The target was the mini-circle protein of Actinomycetes, possibly a single domain of it. Its binding site spanned several helices and the loops beside them, mixing nonpolar side chains with histidines and charged residues.

Target sequence: MSMDDAPTPAGTSAAVPSDGPAGSAPTVAAYLAVADEAFDGIEAVLALLDDDSVNRTPLPGTVNTVFALMTHVHGMACYWGGSLIAGERNPRDRASEFRSRGTVAEARDLLDDLRTRLPGWVDIACTEGVRDPHAAGTSRSDAADVTAEWALQHLFHEIAQHSGHMEICRDLVLAD

Starting design, a 74-residue minibinder: MSKYTPEGLRALASIELTDEEADEFREQLVAYFGGEADPEFDPDDPEDAARVEAMAALSDDEVRAIARRLNAAR

Backbone model:
Amino acid sequence: MSMDDAPTPAGTSAAVPSDGPAGSAPTVAAYLAVADEAFDGIEAVLALLDDDSVNRTPLPGTVNTVFALMTHVHGMACYWGGSLIAGERNPRDRASEFRSRGTVAEARDLLDDLRTRLPGWVDIACTEGVRDPHAAGTSRSDAADVTAEWALQHLFHEIAQHSGHMEICRDLVLAD
Amino acid sequence: MSKYTPEGLRALASIELTDEEADEFREQLVAYFGGEADPEFDPDDPEDAARVEAMAALSDDEVRAIARRLNAAR
């Protein structure tokens, strides 16, 4: 069952009839505005890196690079926003995200894809809810039970956390 | 509940950490770079656990060098 400290959602009754305060136009605008700030933060990170440094480990050992983190953010968002909320078919291999390597241009393409698609995912979440509660693509056992509101908050939490994560990675890589 | 923030990590990165501050900085490093701060962190995934272990294995000297490096980037 739910654990207080686990990332287990509390709500399972995403009601289609209720569009509550989370679905209102000011709430949607605020959500998209803060998401854009996080995306701008990631863009600012990428603007200071090149095709070598975007793949450089910031610390010794098995740690994620900026490119790997961008791939993870993209895969995570395509699951929660794309597959779960919007019913899209977005195959995902979570482990491969953390091993990925590529160019700054490719990382920027992943970021731009999320900027383009997020507003549509939010619109579906607020007007319909979750289209495919059984979408595959997460190790979380509770994905079928989340509300659309929880999924949007989780999606933003991941983007914002990893934006800050990437800033630290950039500073370490460039200070080396 | 998260055990770390980017602001906390940067605030702890100073030239002259006390032993207590270095221990707290290490905890933040492990959470951030080991992945425990990731909402999708899976403690039963061997690869997630390995990243935590790698960060936890850093020596005190390495932890302090990382803190100085991060502080210098500010």
């Amino acid at each position: 069952m739910s654990m207080d400290d686990a990332p287990t959602p509390a709500g399972t009754s995403a009601a289609v009839p209720s569009d509550g305060p989370a679905g209102s136009a000011p709430t949607v605008a605020a959500y998209l505005a803060v998401a854009d700030e996080a995306f701008d933060g990631i863009e600012a990170v990428l603007a200071l890196l090149d095709d070598d440094s975007v793949n450089r480990t910031p610390l010794p050992g098995t740690v994620n690079t900026v490119f790997a983190l961008m791939t993870h953010v993209h895969g995570m968002a395509c699951y929660w926003g794309g597959s779960l909320i919007a019913g899209e078919r977005n195959p995902r291999d979570r482990a491969s995200e953390f091993r990925s390597r590529g160019t700054v241009a490719e990382a920027r393409d992943l970021l731009d894809d999320l900027r383009t698609r997020l507003p549509g995912w939010v619109d579906i979440a607020c007007t319909e809810g979750v289209r495919d509660p059984h979408a595959a693509g997460t190790s979380r056992s509770d994905a079928a039970d989340v509300t659309a509101e929880w999924a949007l908050q989780h999606l933003f939490h991941e983007i914002a956390q990893h934006s800050g994560h990437m800033e630290i990675c950039r500073d370490l890589v460039l200070a080396d | 509940m998260s055990k770390y923030t980017p602001e906390g990590l940067r605030a702890l990165a100073s030239i002259e950490l006390t032993d207590e501050e270095a221990d707290e900085f290490r905890e933040q490093l492990v959470a951030y770079f080991g992945g425990e701060a990731d909402p999708e962190f899976d403690p039963d995934d061997p690869e997630d656990a390995a990243r935590v272990e790698a960060m936890a294995a850093l020596s005190d000297d390495e932890v302090r060098a990382i803190a100085r490096r991060l502080n210098a980037a500010r």

All structures and binding outcomes here were computed, not measured. Each mutant was built on the best design so far, called the template, and compared with it. Swaps always refer to the binder.

In the starting model, binder helices 1, 2 and 4 rested on a largely nonpolar patch formed by target P58, L59, I168 and L172. The binder loop following helix 2 ran past target H157 and E158, and acidic residues in that loop and helix 3 paired with target R92, R94 and R99.

L9W+F33Y was predicted to bind worse than the template. Binder L9, in helix 1, had touched target I168, while F33, in helix 2, had nestled among target P58, L59, H165, I168, C169 and L172. The mutant could not be placed reliably on the target, so its contacts were unknown. Tryptophan may have been too bulky, or the tyrosine hydroxyl unwelcome in such greasy surroundings.

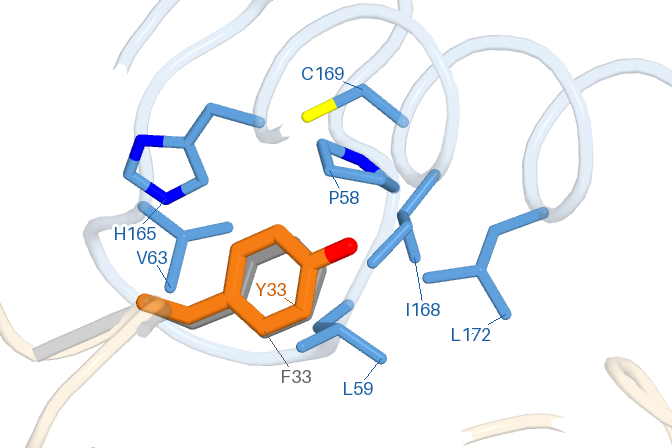
F33Y near target L59, I168 and L172, with the old side chain gray, the new one orange and target residues blue. Throughout, dashed lines are the polar contacts of just the one model drawn; only those that persist from model to model count as bonds in the text.

In the Y4F+D42N mutant, the binder's predicted hold on the target was about the same. Loop position 4 made no lasting contact with either ring, and loop position 42 merely lost a glancing touch on target S139. Elsewhere, binder E40 gained a salt bridge to target R94, while L9 and Y32 each lost a packing contact. Both swaps lay at the margins, which probably explains the indifference, and the template stayed.

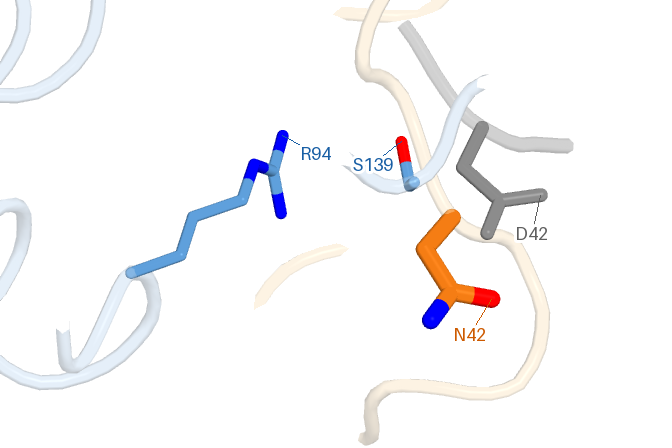
D42N with target R94 and S139.

Swapping in E47L+L70Q made the predicted grip far looser. Binder E47, in helix 3, had formed a salt bridge with target R99, and L70, in helix 4, had lain against target I168 and L172. No dependable binding mode emerged. The pair removed a charge from a polar contact and put a polar group into a nonpolar one, and either could have been costly.

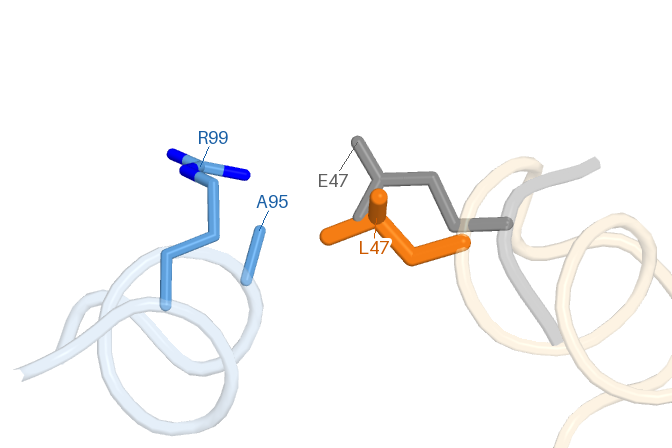
E47L with target A95 and R99.

Against the template, Y32S+R51Y came out worse in the prediction. Binder Y32, in helix 2, had covered target G164 and H165 and hydrogen-bonded to the latter's backbone. R51, in helix 3, had leaned on target T62. The mutant's placement was uncertain, but serine plausibly left bare the surface that the ring had covered, and a rigid tyrosine may have fitted poorly where flexible arginine had been.

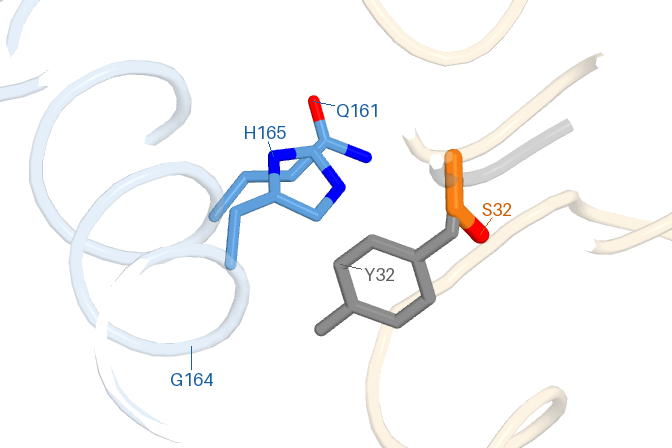
Y32S with target Q161, G164 and H165.

With D38S+D45N, the modelled hold was essentially unchanged, and the template was kept. Binder loop residue D38 had hydrogen-bonded to target H72 and H162, but close to the like charge of target E158. Serine gave up those bonds and made one to E158 instead. Nearby, N45 only grazed target R94, where D45 had formed a salt bridge. Relief of repulsion may have offset the lost attractions.

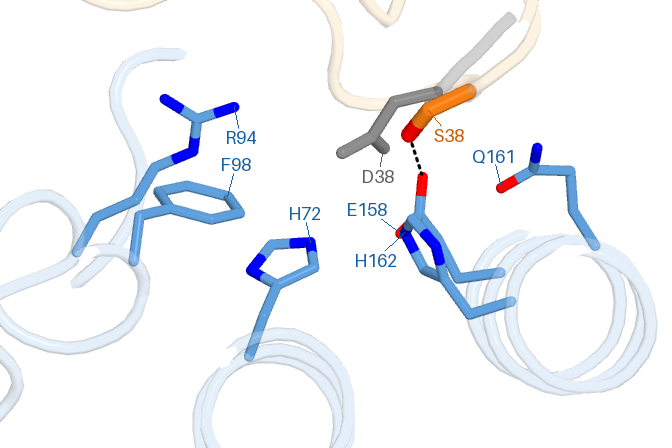
D38S with target H72, E158 and H162.

R10M+F41M left the predicted grip neither tighter nor looser, so it was not adopted. In binder helix 1, methionine preserved R10's packing against target I168. It lost the salt bridge to target D171 but also escaped the positive charge of target R170, possibly an even trade. Loop position 41 only skimmed target R94, before and after.

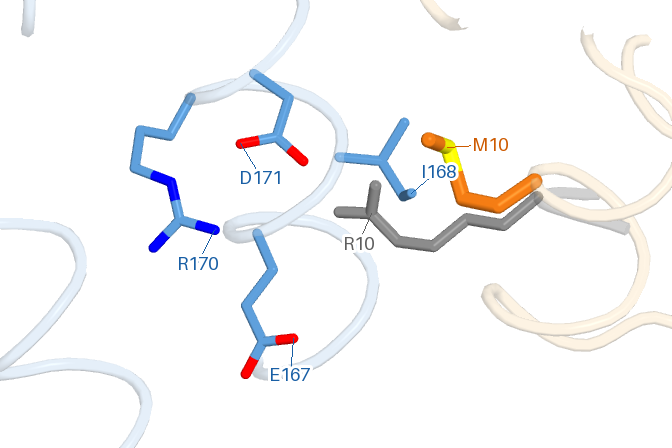
R10M with target I168, R170 and D171.

P39R+I66P was predicted to be far worse than the template. Binder loop residue P39 had sat against target H157 and E158, and I66 against target L59. The model offered no trustworthy pose. A proline within helix 4 would remove a backbone hydrogen bond and could distort the helix, although a long, charged arginine at 39 may also have been to blame.

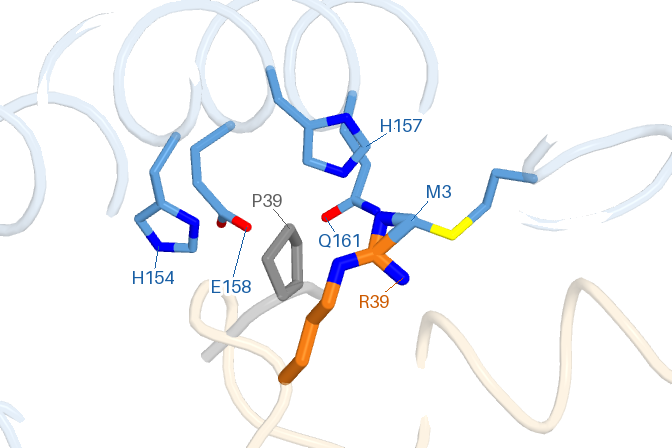
P39R with target H154, H157 and E158.

In the L9Y+E47K mutant, the expected hold was weaker. With no reliable placement, only the old contacts offered clues: binder L9 on target I168, and binder E47 paired with target R99. Lysine would turn that attraction into repulsion. This was also the second large aromatic at position 9 to accompany a loss, suggesting limited room, though neither was tested alone.

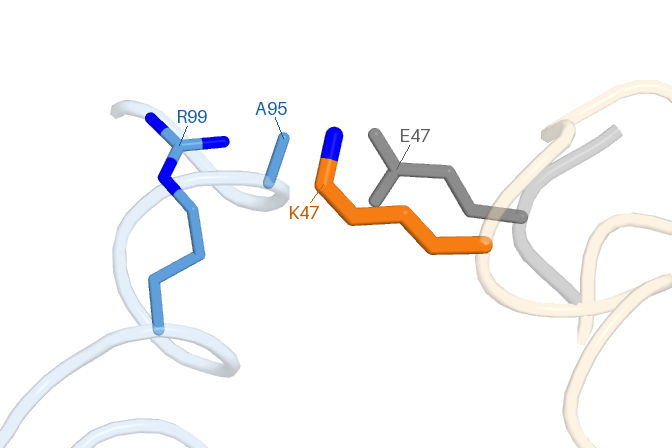
E47K with target A95 and R99.

Introducing Y32W+A37V tightened the predicted grip, and this mutant became the template. Binder W32 retained a hydrogen bond with target H165 and spread its larger ring across target Q161, H165 and I168. In the loop, A37 had hardly reached target Q161, whereas V37 packed against it and made a backbone hydrogen bond. Binder R10 and D38 also gained salt bridges, to target E167 and R94 respectively, while each shed another contact. Fuller nonpolar coverage probably helped, but the credit could not be divided between the swaps.

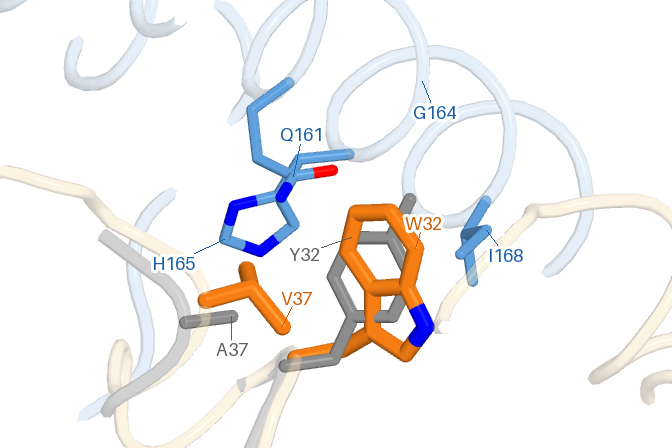
Y32W+A37V with target Q161, G164, H165 and I168.

S2P+A31F bettered that template in the prediction and replaced it. Position 2, in the binder's opening loop, stayed clear of the target. In helix 2, F31 reached target Q161, which alanine had not, while binder W32 lost its contact there and F33 lost target H165. Such a modest reshuffle did not clearly explain the gain.

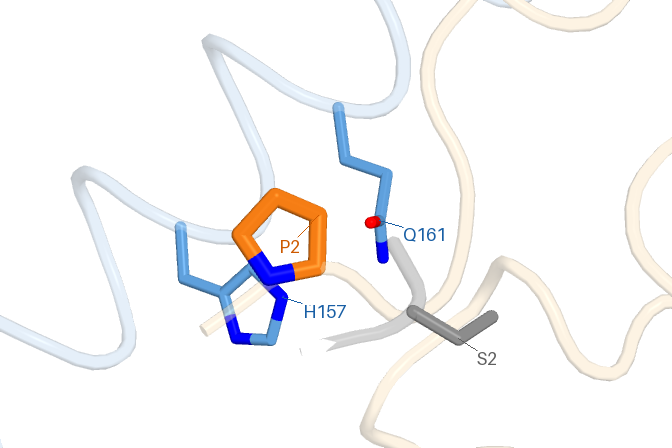
S2P, with the old binder laid onto the new pose and target H157 and Q161 drawn.

In the P39L+V52A mutant, the computed hold was stronger, and both swaps were carried forward. Like the proline, binder L39 lay against target H154, H157 and E158 and made a backbone hydrogen bond with target R140, but it added another with E158. Unlike proline, leucine has a backbone NH to donate, which may have mattered, although arginine has one too and had appeared in a losing pair. Position 52, in helix 3, had no stable target contact either way, and binder E40 gave up a salt bridge to target R94 and a hydrogen bond to T138.

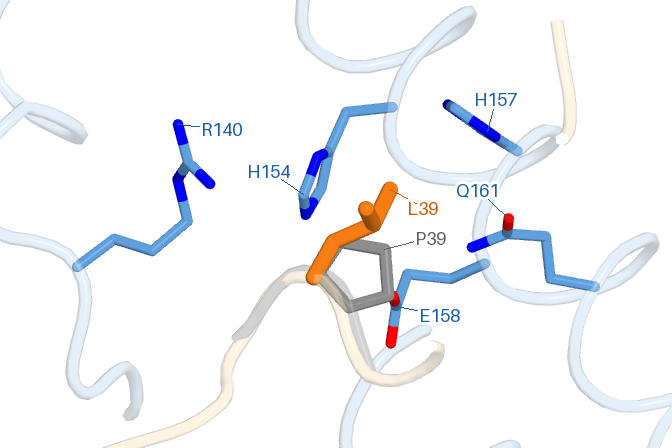
P39L with target R140, H154, H157 and E158.

The swaps D42Y+R51D loosened the predicted grip greatly. In this template, binder R51 stretched across target T62, N64 and F98, but the short aspartate reached only T62. Y42 left target S139 for R94, and binder E40 lost its backbone hydrogen bond to R94. Lost reach at 51 and a disturbed loop were both plausible causes.

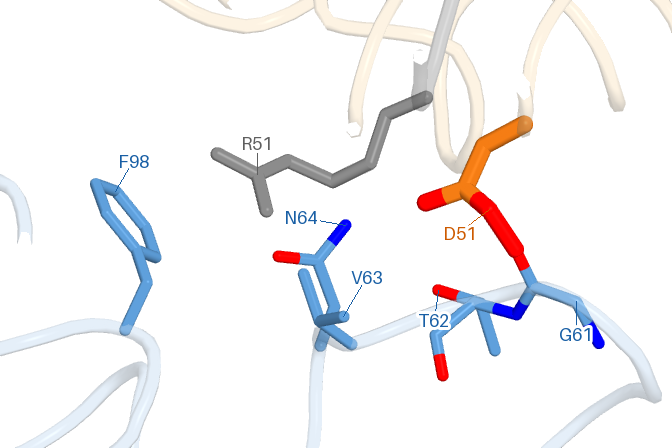
R51D with target T62, N64 and F98.

Compared with the template, V37S+R51V was also predicted to be far worse. Binder S37 kept valine's contacts with target Q161 but no longer touched H165. V51 only brushed target G61 and V63, abandoning all three of arginine's partners. Every replacement of R51 had now accompanied a loss, suggesting that its long, flexible side chain suited this spot, though it was never changed alone.

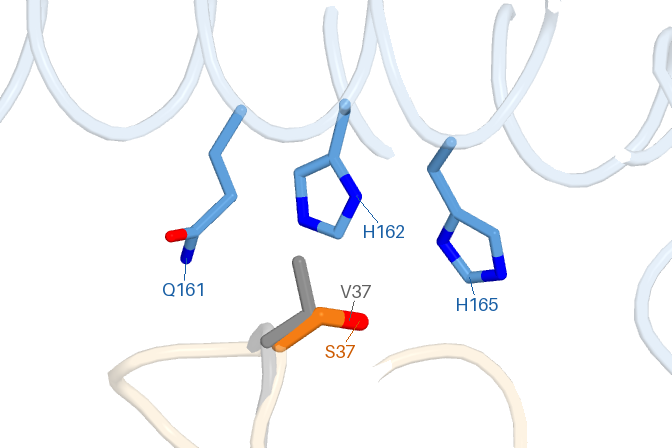
V37S with target Q161, H162 and H165.

In the D38L+D42E mutant, the predicted hold was much weaker. Binder L38 found packing on target N64 and F98 and a backbone hydrogen bond with R94, but forfeited aspartate's hydrogen bond to target H72 and salt bridge to R94. E42 scarcely touched target S139, and binder V37 lost its backbone bond to target Q161. Since serine had been tolerated at 38 in an earlier template, the position may have needed something small and polar more than a charge.

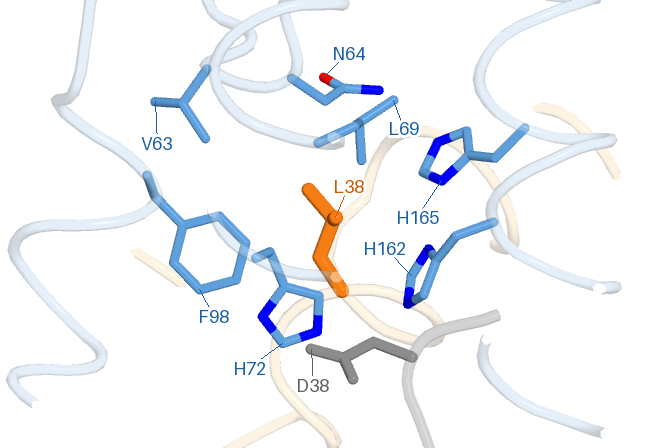
D38L with target N64, H72 and F98.

E40G+E47R gave a looser predicted grip and was set aside. Binder E40 had been a hub in the loop, packing on target M76 and R140, hydrogen-bonding to W80, pairing with R92 and making backbone bonds with R94 and S139. Glycine kept only faint contact with target R94 and F98. Binder R47 faced target R99 with a like charge, and the whole binder shifted. Either the missing network or the repulsion could have caused the decline.

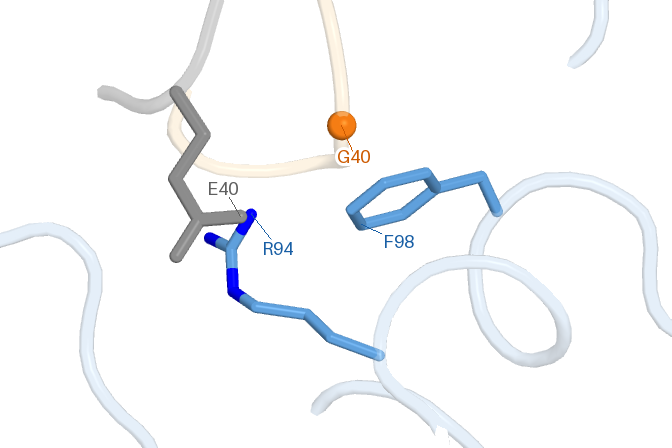
E40G, with the old binder laid onto the new pose and target R94 and F98 drawn.

The best design overall combined Y32W+A37V, S2P+A31F and P39L+V52A. It was predicted to bind far better than the starting design, with a confidently modelled interface, although F31's contact with target Q161 did not persist in it.

Final design: MPKYTPEGLRALASIELTDEEADEFREQLVFWFGGEVDLEFDPDDPEDAARAEAMAALSDDEVRAIARRLNAAR

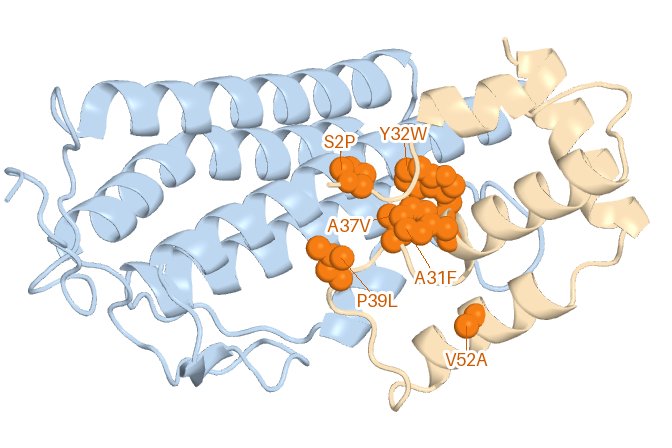
The whole final complex, with the target pale blue, the binder pale orange and side chains that differ from the start as orange spheres.

For this target, the predictions favored nonpolar coverage of target L59, I168 and L172 by binder L9, F33, I66 and L70, with a large aromatic at binder 32 over target G164 and H165. In the binder loop, they favored valine at 37 against target Q161, a small polar residue at 38, leucine at 39 along target H154, H157 and E158, and glutamate at 40 reaching target W80 and R92. In binder helix 3, they favored an acid at 47 opposite target R99 and a long arginine at 51 across target T62, N64 and F98.

Because swaps came in pairs, the warnings are inferences too. The predictions argued against large aromatics at binder 9, added polar groups at 33 or 70, shrinking 32, 40 or 51, leucine at 38, losing or reversing the charge at 47, and proline within helix 4.